User: Which surface of this bacterial type II toxin-antitoxin RelE/ParE family toxin does the nanobody cover?

Target: MPSSFRMSAKAVEDLKLIGLFMLQRWGRDQRNTYLHKLDESFHLLSEQPFSGAVCDDIRRGYRVYHVGRHLIFYRLVASRVEIIRILHERMNVEGQMGDSKGR

Starting nanobody: QVQLQESGGGLVQAGGSLRLSCAASERISNNGRIGWFRQAPGREREFLAQILWIIGLPYYAESVKDRTTISRDNAKNTVYLEMNNLNADDTGIYFCAAGFGSSSPSAEDYDYWGQGTQVTVSS

A model of the two together, with the target as the first chain:
């Protein structure tokens, strides 16, 4: 089976809201292009899980990968990548993460 | 292992429309996608459209983008392809496929294939 990733429920919701915002601001083509760029990054992380920087100061065990205007927060659990959140680069990350610290 | 079954093929008049279905035997994971290809006699398989499962995100080949719609019914594990304004060049075997390792529209990057359904466009 090819490499895979999983998305947390919050990450899926983050992605839907990004898509809605992009659609409303720049239309369908820009939305589709940007969301495909995010999807390509998810697949990249599943193949090269150490591509993101360690961000233990936010949550122990998390890594962050910057794409476009967003930060992809993820962790490696049993050799599988789990996408935790996708937050805009200018958000207050600590306030947005809640109690989702991976052990 | 996912199995795919196409349906909805047959004889269609020129200028008409087709609506094909692709039913998957099991739930498609969020990293997956379903694509549609076609193959005319003597030609290589041609990518038409794909839909990424994670939010139903479509992507279309430029050659058919203006007359093609791909959609999904997540509850039924089914993907639909609609194509309008058909002509003789649309005749061929239409295949759906599932991929999990990348979002590339290349046939070689799809992992599982249906048997295909024949679409014939008559004048």
């Amino acid at each position: 089976m090819p490499s895979s990733f999983r998305m947390s429920a919050k990450a899926v919701e983050d992605l839907k809201l990004i898509g809605l915002f992009m659609l409303q601001r720049w239309g369908r083509d820009q939305r589709n292009t940007y969301l495909h760029k995010l999807d390509e990054s998810f697949h990249l992380l599943s193949e090269q899980p150490f591509s993101g920087a360690v961000c233990d100061d936010i949550r122990r065990g998390y890594r962050v990968y910057h794409v476009g205007r967003h930060l992809i927060f993820y962790r490696l659990v049993a050799s599988r990548v789990e996408i935790i959140r996708i937050l805009h680069e200018r958000m207050n990350v600590e306030g947005q993460m809640g109690d989702s610290k991976g052990r | 292992q996912v199995q795919l079954q196409e349906s909805g093929g047959g004889l269609v008049q020129a200028g008409g429309s087709l609506r094909l279905s692709c039913a998957a035997s099991e739930r498609i994971s969020n990293n997956g996608r379903i694509g549609w290809f076609r193959q005319a006699p003597g030609r290589e398989r041609e990518f038409l459209a794909q839909i990424l499962w994670i939010i139903g995100l479509p992507y279309y080949a430029e050659s058919v983008k203006d007359r093609t719609t791909i959609s999904r019914d997540n509850a039924k594990n089914t993907v639909y392809l609609e194509m309008n304004n058909l002509n003789a060049d649309d005749t061929g075997i239409y295949f759906c496929a599932a991929g999990f390792g990348s979002s590339s529209p290349s046939a070689e990057d799809y992992d599982y294939w249906g048997q295909g359904t024949q679409v014939t466009v008559s004048s």

Advisor: It covers the target's N-terminal loop and strand, from S3 to M7, and a helical surface formed by V12, L15, K16, R31, N32, L35, H36, D39 and H43. Numbering is sequential along each chain and follows no antibody scheme. All structures and binding outcomes here are computed, and none has been measured.

User: Call the best design so far the parent. What does I54->A in CDR2 do?

Advisor: It is predicted to stabilize the complex, and this mutant becomes the parent. The starting nanobody cannot be placed reliably on the toxin, whereas the mutant settles with A54 grazing target M7 and V12. A small side chain may let the loop approach this hydrophobic patch.

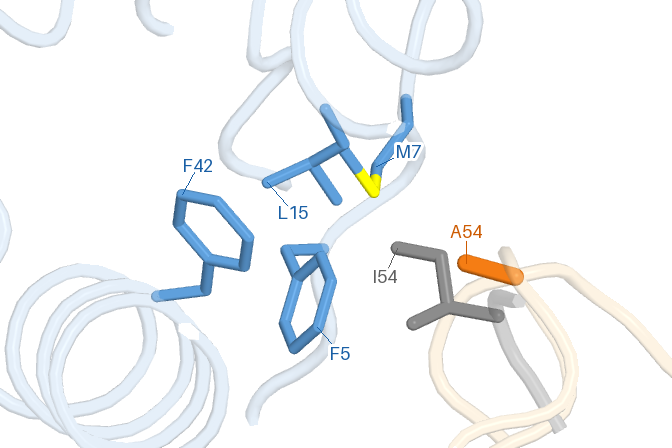
I54->A beside target F5, M7, L15 and F42, with the old side chain gray, the new one orange and target residues blue. In every panel, a dashed line is a polar contact in that particular model; the discussion ignores those that don't recur across predictions.

User: What about S103->T in CDR3?

Advisor: Predicted binding is greatly reduced, so the parent stays. Binder S103 hydrogen-bonds to target D39, and with threonine no dependable binding mode emerges. The hydroxyl survives, but the added methyl may keep it from facing the carboxylate in this arrangement.

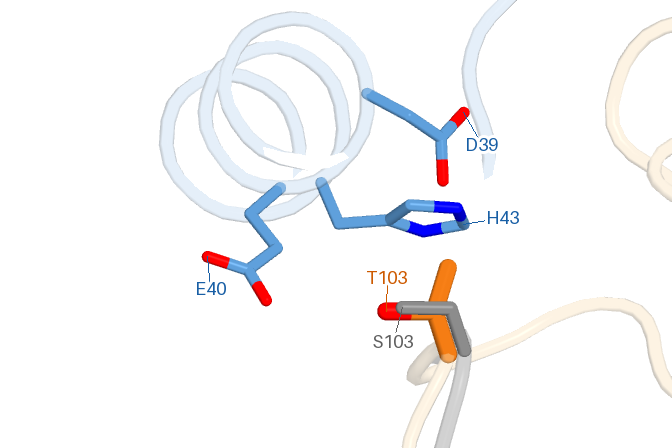
S103->T near target D39, E40 and H43.

User: And N31->D in CDR1 with A54->F?

Advisor: This is expected to be a much weaker binder and is set aside. In the parent, N31 rests against target F5 and A54 skims target M7 and V12, while the mutant's placement is uncertain. Either a charge beside an aromatic ring or renewed bulk at 54 could be responsible.

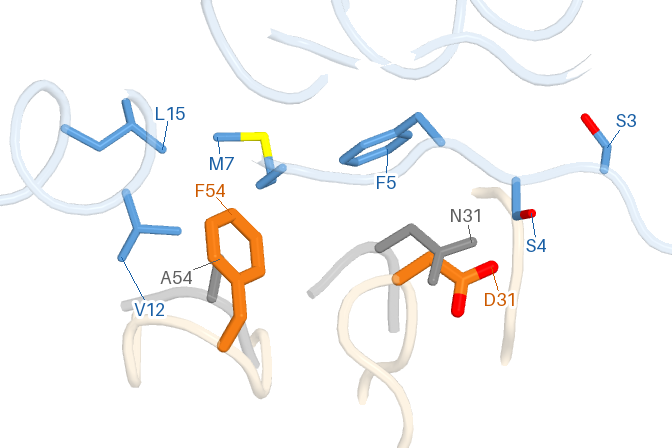
N31->D and A54->F with target F5, M7, V12 and L15.

User: How do I55->V and Y59->F in CDR2 fare?

Advisor: The pair underperforms in silico and is dropped. Binder I55 lies against target L15, K16 and L35, and binder Y59 against target H36. Removing a methylene and a hydroxyl leaves no clear docking position. Valine may fill the hydrophobic site less well, though the two effects cannot be separated.

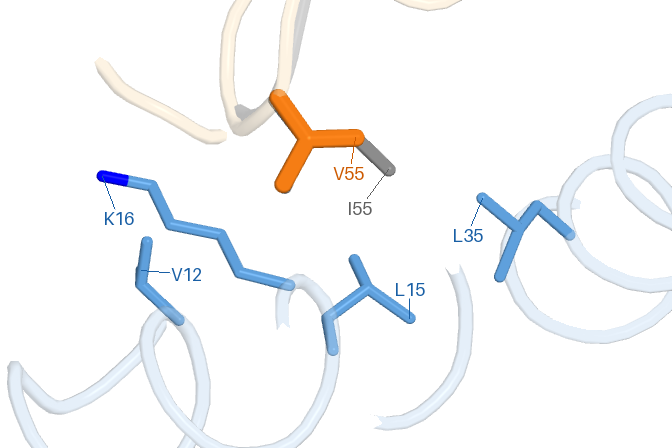
I55->V among target V12, L15, K16 and L35.

User: What happens with I28->L in CDR1?

Advisor: Predicted binding is essentially unchanged, and I28 stays. Neither isomer touches the target consistently. Elsewhere, the backbone of binder P58 gains a hydrogen bond to target H36, while binder N30 loses contact with target M7.

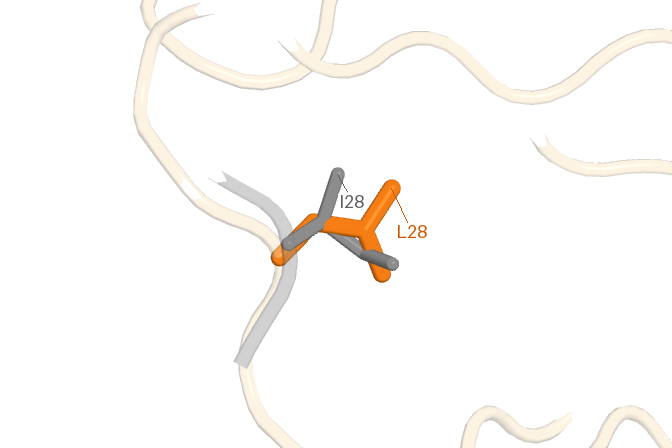
I28->L, with no target residue close enough to draw.

User: Suppose N31->S comes with F100->E and S104->R in CDR3.

Advisor: This mutant is predicted to bind more tightly, and all three edits carry forward. Binder position 31 trades contact with target F5 for a hydrogen bond to the target's M7 backbone. E100 gives up phenylalanine's faint contact with target H43, and R104 now leans on that histidine, where serine had no lasting partner.

The nanobody also shifts. Its R33 forms a salt bridge with target D39, and its I55 and P58 backbones hydrogen-bond to target R31 and H36, respectively. Binder L52 and S103 release target D39, and binder N30 leaves target M7. Pairing the aspartate with a positive charge plausibly helps, but no single edit can take the credit.

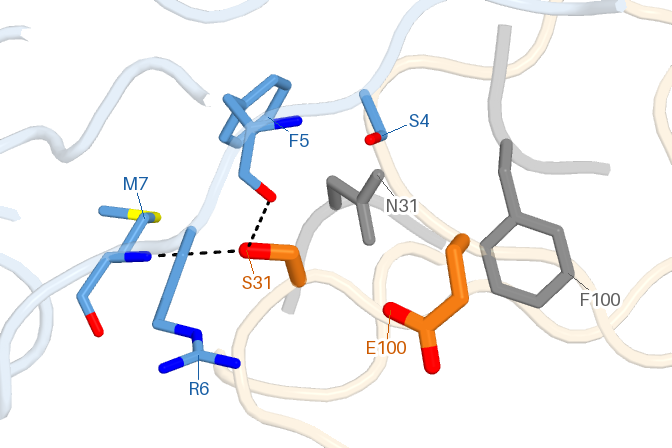
N31->S and F100->E with target S4, F5, R6 and M7.

User: What do S31->Q, L57->V and Y59->E do together?

Advisor: They are predicted to destabilize the complex severely, and none is kept. The parent's S31 bonds to the target's M7 backbone, its L57 nestles against target N32, L35 and H36, and its Y59 also meets H36. The mutant has no well-defined fit. Glutamine may be too long, valine too short, or glutamate repelled by target D39.

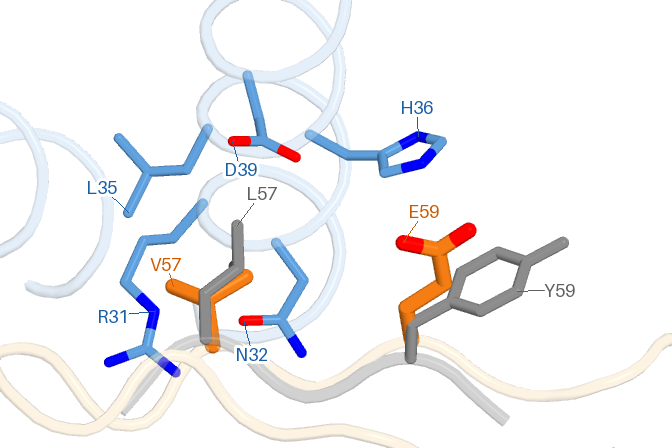
L57->V and Y59->E beside target N32, L35, H36 and D39.

User: How about L57->F, P58->L and S102->I?

Advisor: Predicted binding falls steeply, so the parent stands. The edits alter the leucine on target N32, L35 and H36, the proline whose backbone bonds to target H36, and the serine against target F5. No reliable complex results, perhaps because of added bulk or the loss of proline's rigidity.

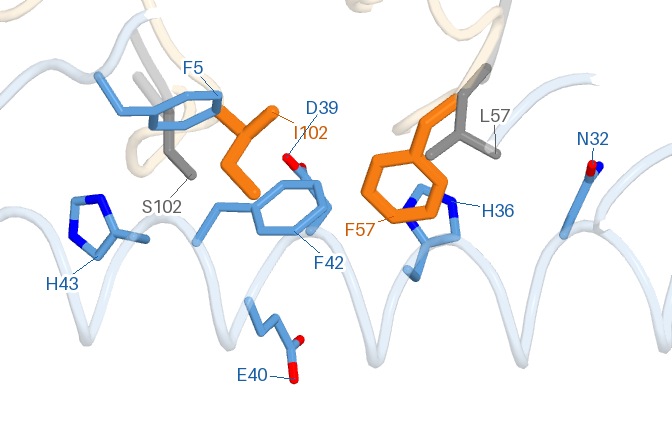
S102->I and L57->F laid onto the parent's pose, with target F5, N32, H36 and H43.

User: And N30->D with G101->R?

Advisor: The mutant performs about as well as the parent in silico and is not adopted. Binder position 30 exchanges contact with target V12 for a hydrogen bond to the target's M7 backbone, while 101 brushes target H43 instead of F5. Binder S102 and R104 lose their contacts with target F5 and H43, so gains and losses may cancel.

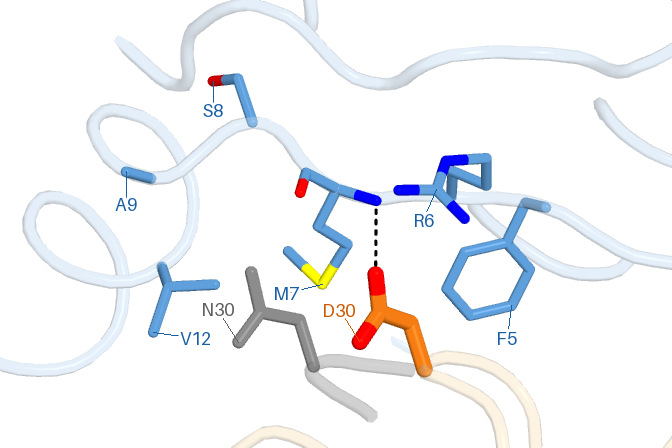
N30->D near target M7, S8, A9 and V12.

User: What does L57->I do alone?

Advisor: It is predicted to bind far more weakly, so leucine stays. L57 fits against target N32, L35 and H36, but the isoleucine mutant cannot be docked with confidence. The two have the same size and similar hydrophobicity, which suggests that shape matters here: isoleucine branches closer to the backbone.

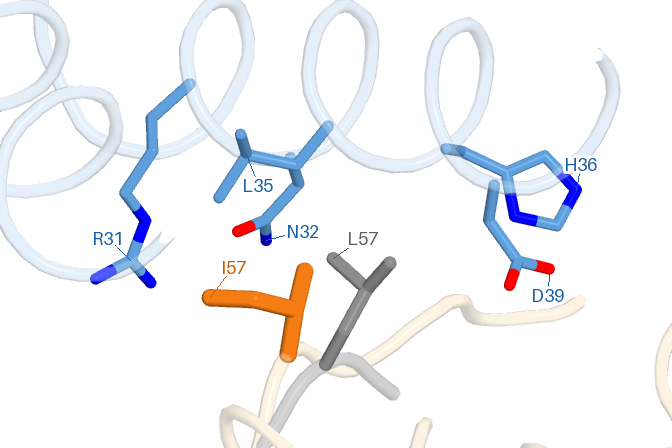
L57->I beside target N32, L35 and H36.

User: What follows from N30->V with D109->N in CDR3?

Advisor: Predicted binding is reduced, and both are discarded. Binder position 30 touches target V12 before and after, and 109 has no persistent target contact in either form. The contacts do not explain the decline.

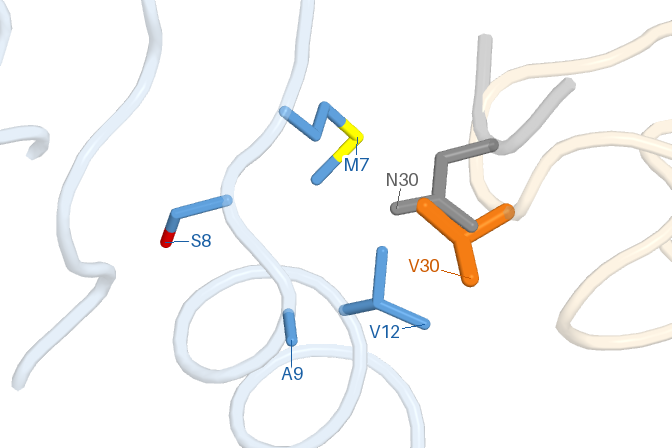
N30->V with target M7, S8, A9 and V12.

User: And R104->L?

Advisor: Binding is expected to be about the same, and the parent keeps arginine. Leucine loses the contact with target H43. Binder I55 also loses its backbone bond to target R31, and binder S102 its contact with target F5, so these interactions appear dispensable in this parent.

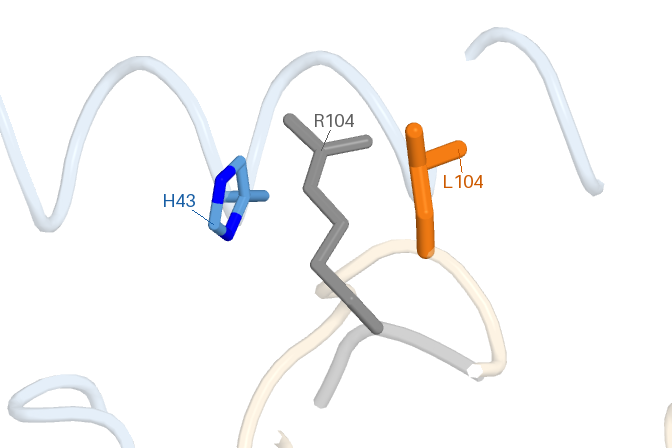
R104->L next to target H43.

User: How does R33->S in CDR1 do with Y59->F?

Advisor: It underperforms badly in silico and is not retained. Serine cannot reproduce the salt bridge from binder R33 to target D39, and phenylalanine removes the hydroxyl from the ring against target H36. The binding mode becomes uncertain. The lost charge pair is a likely cause, but Y59->F also appears in an earlier losing mutant and may contribute.

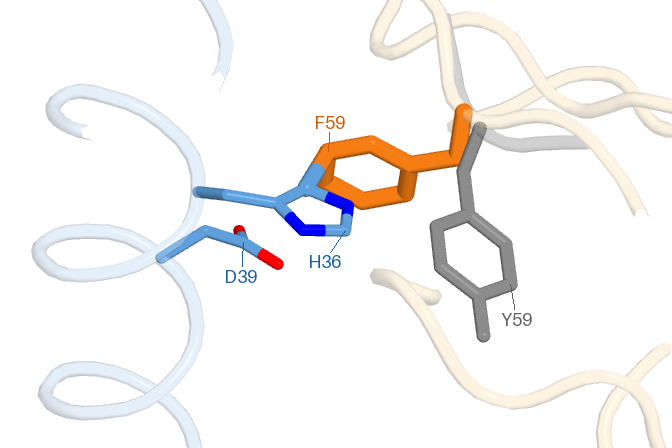
Y59->F near target H36 and D39.

User: What about I55->W and L57->E?

Advisor: A much weaker binder is expected, leaving the parent in place. Binder I55 contacts target L15 and K16 and bonds through its backbone to target R31, while binder L57 covers target N32, L35 and H36. The mutant finds no convincing position. Tryptophan may crowd its site, and glutamate would be costly to bury against a leucine.

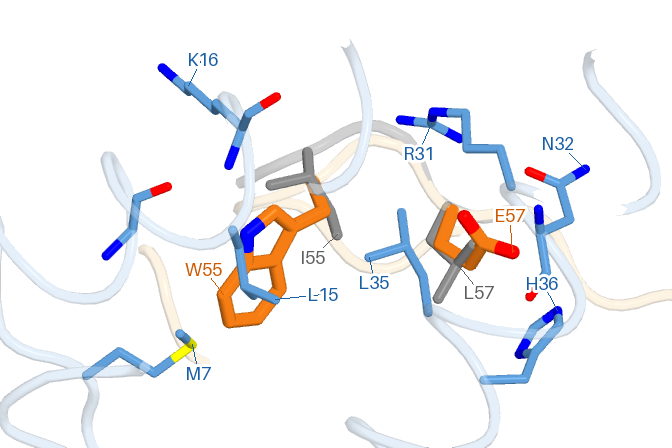
I55->W and L57->E laid onto the parent's pose, with target L15, K16, N32, L35 and H36.

User: And L57->Y with S102->N?

Advisor: The pair is predicted to destabilize the complex greatly and is dropped. The parent's L57 sits on target N32, L35 and H36 and its S102 on target F5, but the mutant's contacts cannot be assigned reliably. This fits a need for leucine's shape at 57, although asparagine may share the blame.

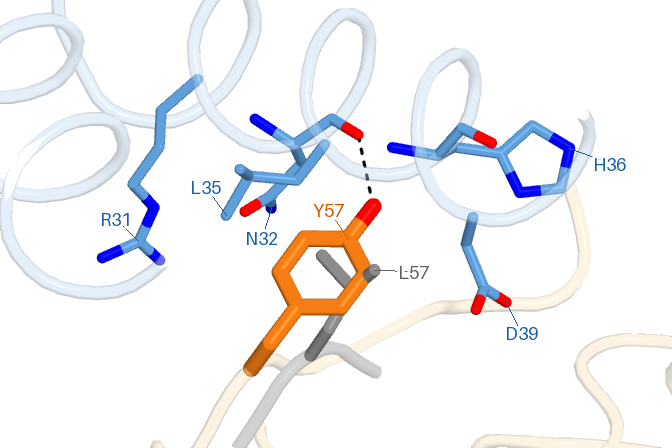
L57->Y beside target N32, L35 and H36.

User: What is the effect of Y59->K with S102->A?

Advisor: Predicted binding holds roughly level, and the parent is unchanged. Binder K59 lies along target H36 as tyrosine does, possibly using its hydrocarbon stem. Binder position 102 moves from target F5 to a glancing contact with target H43. Neither the ring at 59 nor the hydroxyl at 102 seems essential.

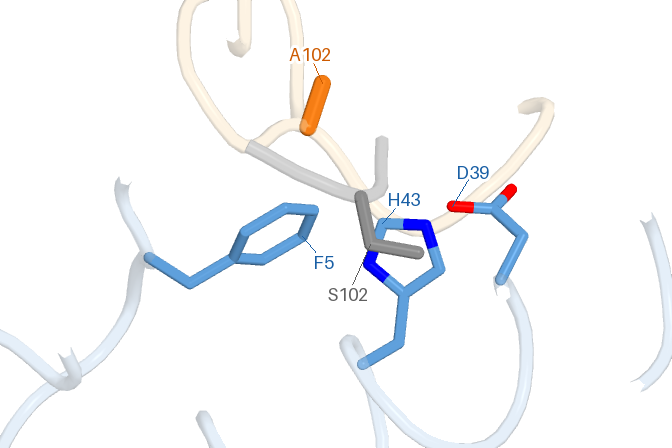
S102->A with target F5, D39 and H43.

User: How do L57->D, P58->L and R104->V fare?

Advisor: The mutant is predicted to bind much more weakly and is set aside. It changes the residues that meet target N32, L35, H36 and H43, and its placement is unresolved. Since binder position 104 tolerates leucine, suspicion falls more on CDR2, where a short acid replaces L57 and the rigid proline disappears.

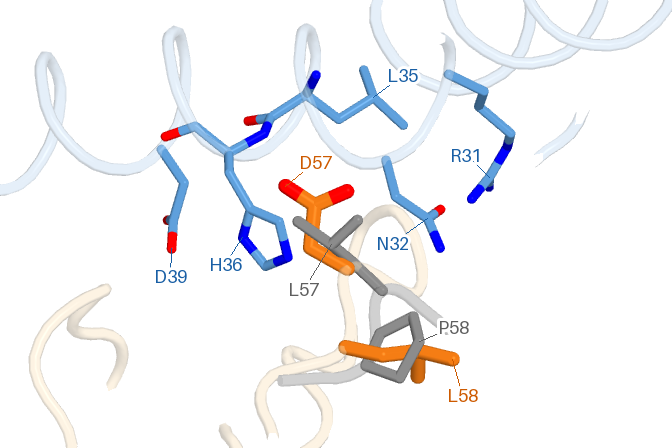
L57->D and P58->L laid onto the parent's pose, with target N32, L35 and H36.

User: What does S103->T do in the current parent?

Advisor: Here it outperforms the parent in silico and carries forward. Binder S103 has no regular target contact, and T103 lightly touches target H43. In the earlier parent, this edit disturbs a serine bonded to target D39. With binder R33 now serving that aspartate, position 103 is probably free to accept a methyl group.

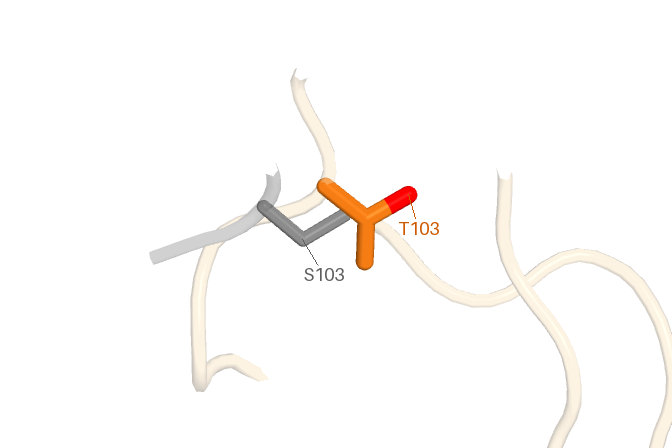
S103->T, with no target residue near enough to be shown.

User: And S31->N with G99->K in CDR3?

Advisor: Predicted binding is improved, and both edits are kept. Binder N31 preserves the hydrogen bond to the target's M7 backbone and adds contact with target R6 and M7. Position 99 has no stable target partner either way. Binder A54 loses contact with target V12, and binder S102 loses a bond to the target's S3 backbone. Asparagine's longer reach may explain the gain, though lysine could act by shaping CDR3.

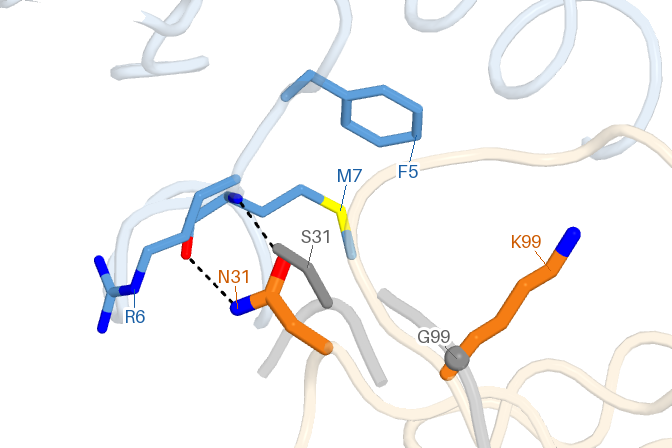
S31->N and G99->K with target F5, R6 and M7.

User: Which design is best overall?

Advisor: That mutant is, with a confidently modelled interface and far better predicted binding than the start. It carries I54->A, G99->K, F100->E, S103->T and S104->R, with position 31 back to asparagine.

Final nanobody: QVQLQESGGGLVQAGGSLRLSCAASERISNNGRIGWFRQAPGREREFLAQILWAIGLPYYAESVKDRTTISRDNAKNTVYLEMNNLNADDTGIYFCAAKEGSTRPSAEDYDYWGQGTQVTVSS

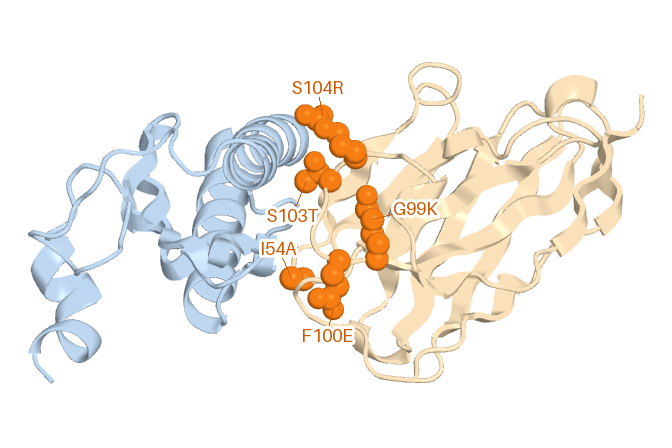
The whole final complex, with the target pale blue, the binder pale orange and side chains that differ from the start as orange spheres.

User: What does this target want from a binder?

Advisor: On the helices, the predictions favor closely fitting aliphatic side chains from CDR2. The clearest case is leucine at 57, against target N32, L35 and H36. Isoleucine at 55 covers target L15 and K16, the backbones of binder I55 and P58 bond to target R31 and H36, and a small residue is preferred at 54.

In CDR1, they favor arginine at 33 to pair with target D39 and a compact polar residue at 31 to bond to the target's M7 backbone. Binder N30 and L52 rest on target V12 and M7. In CDR3, G101 makes a backbone-to-backbone bond with target F5, T103 meets target F5 and H43, and R104 adds a seemingly optional contact with that histidine.

The predictions argue against replacing binder L57, even with its isomer. Less certainly, because those edits come in groups, they disfavor enlarging 54, resizing 55, or removing P58 or R33. Threonine at 103 is favored only in the parent where serine no longer bonds to target D39, so an edit deserves a fresh look when the binder shifts.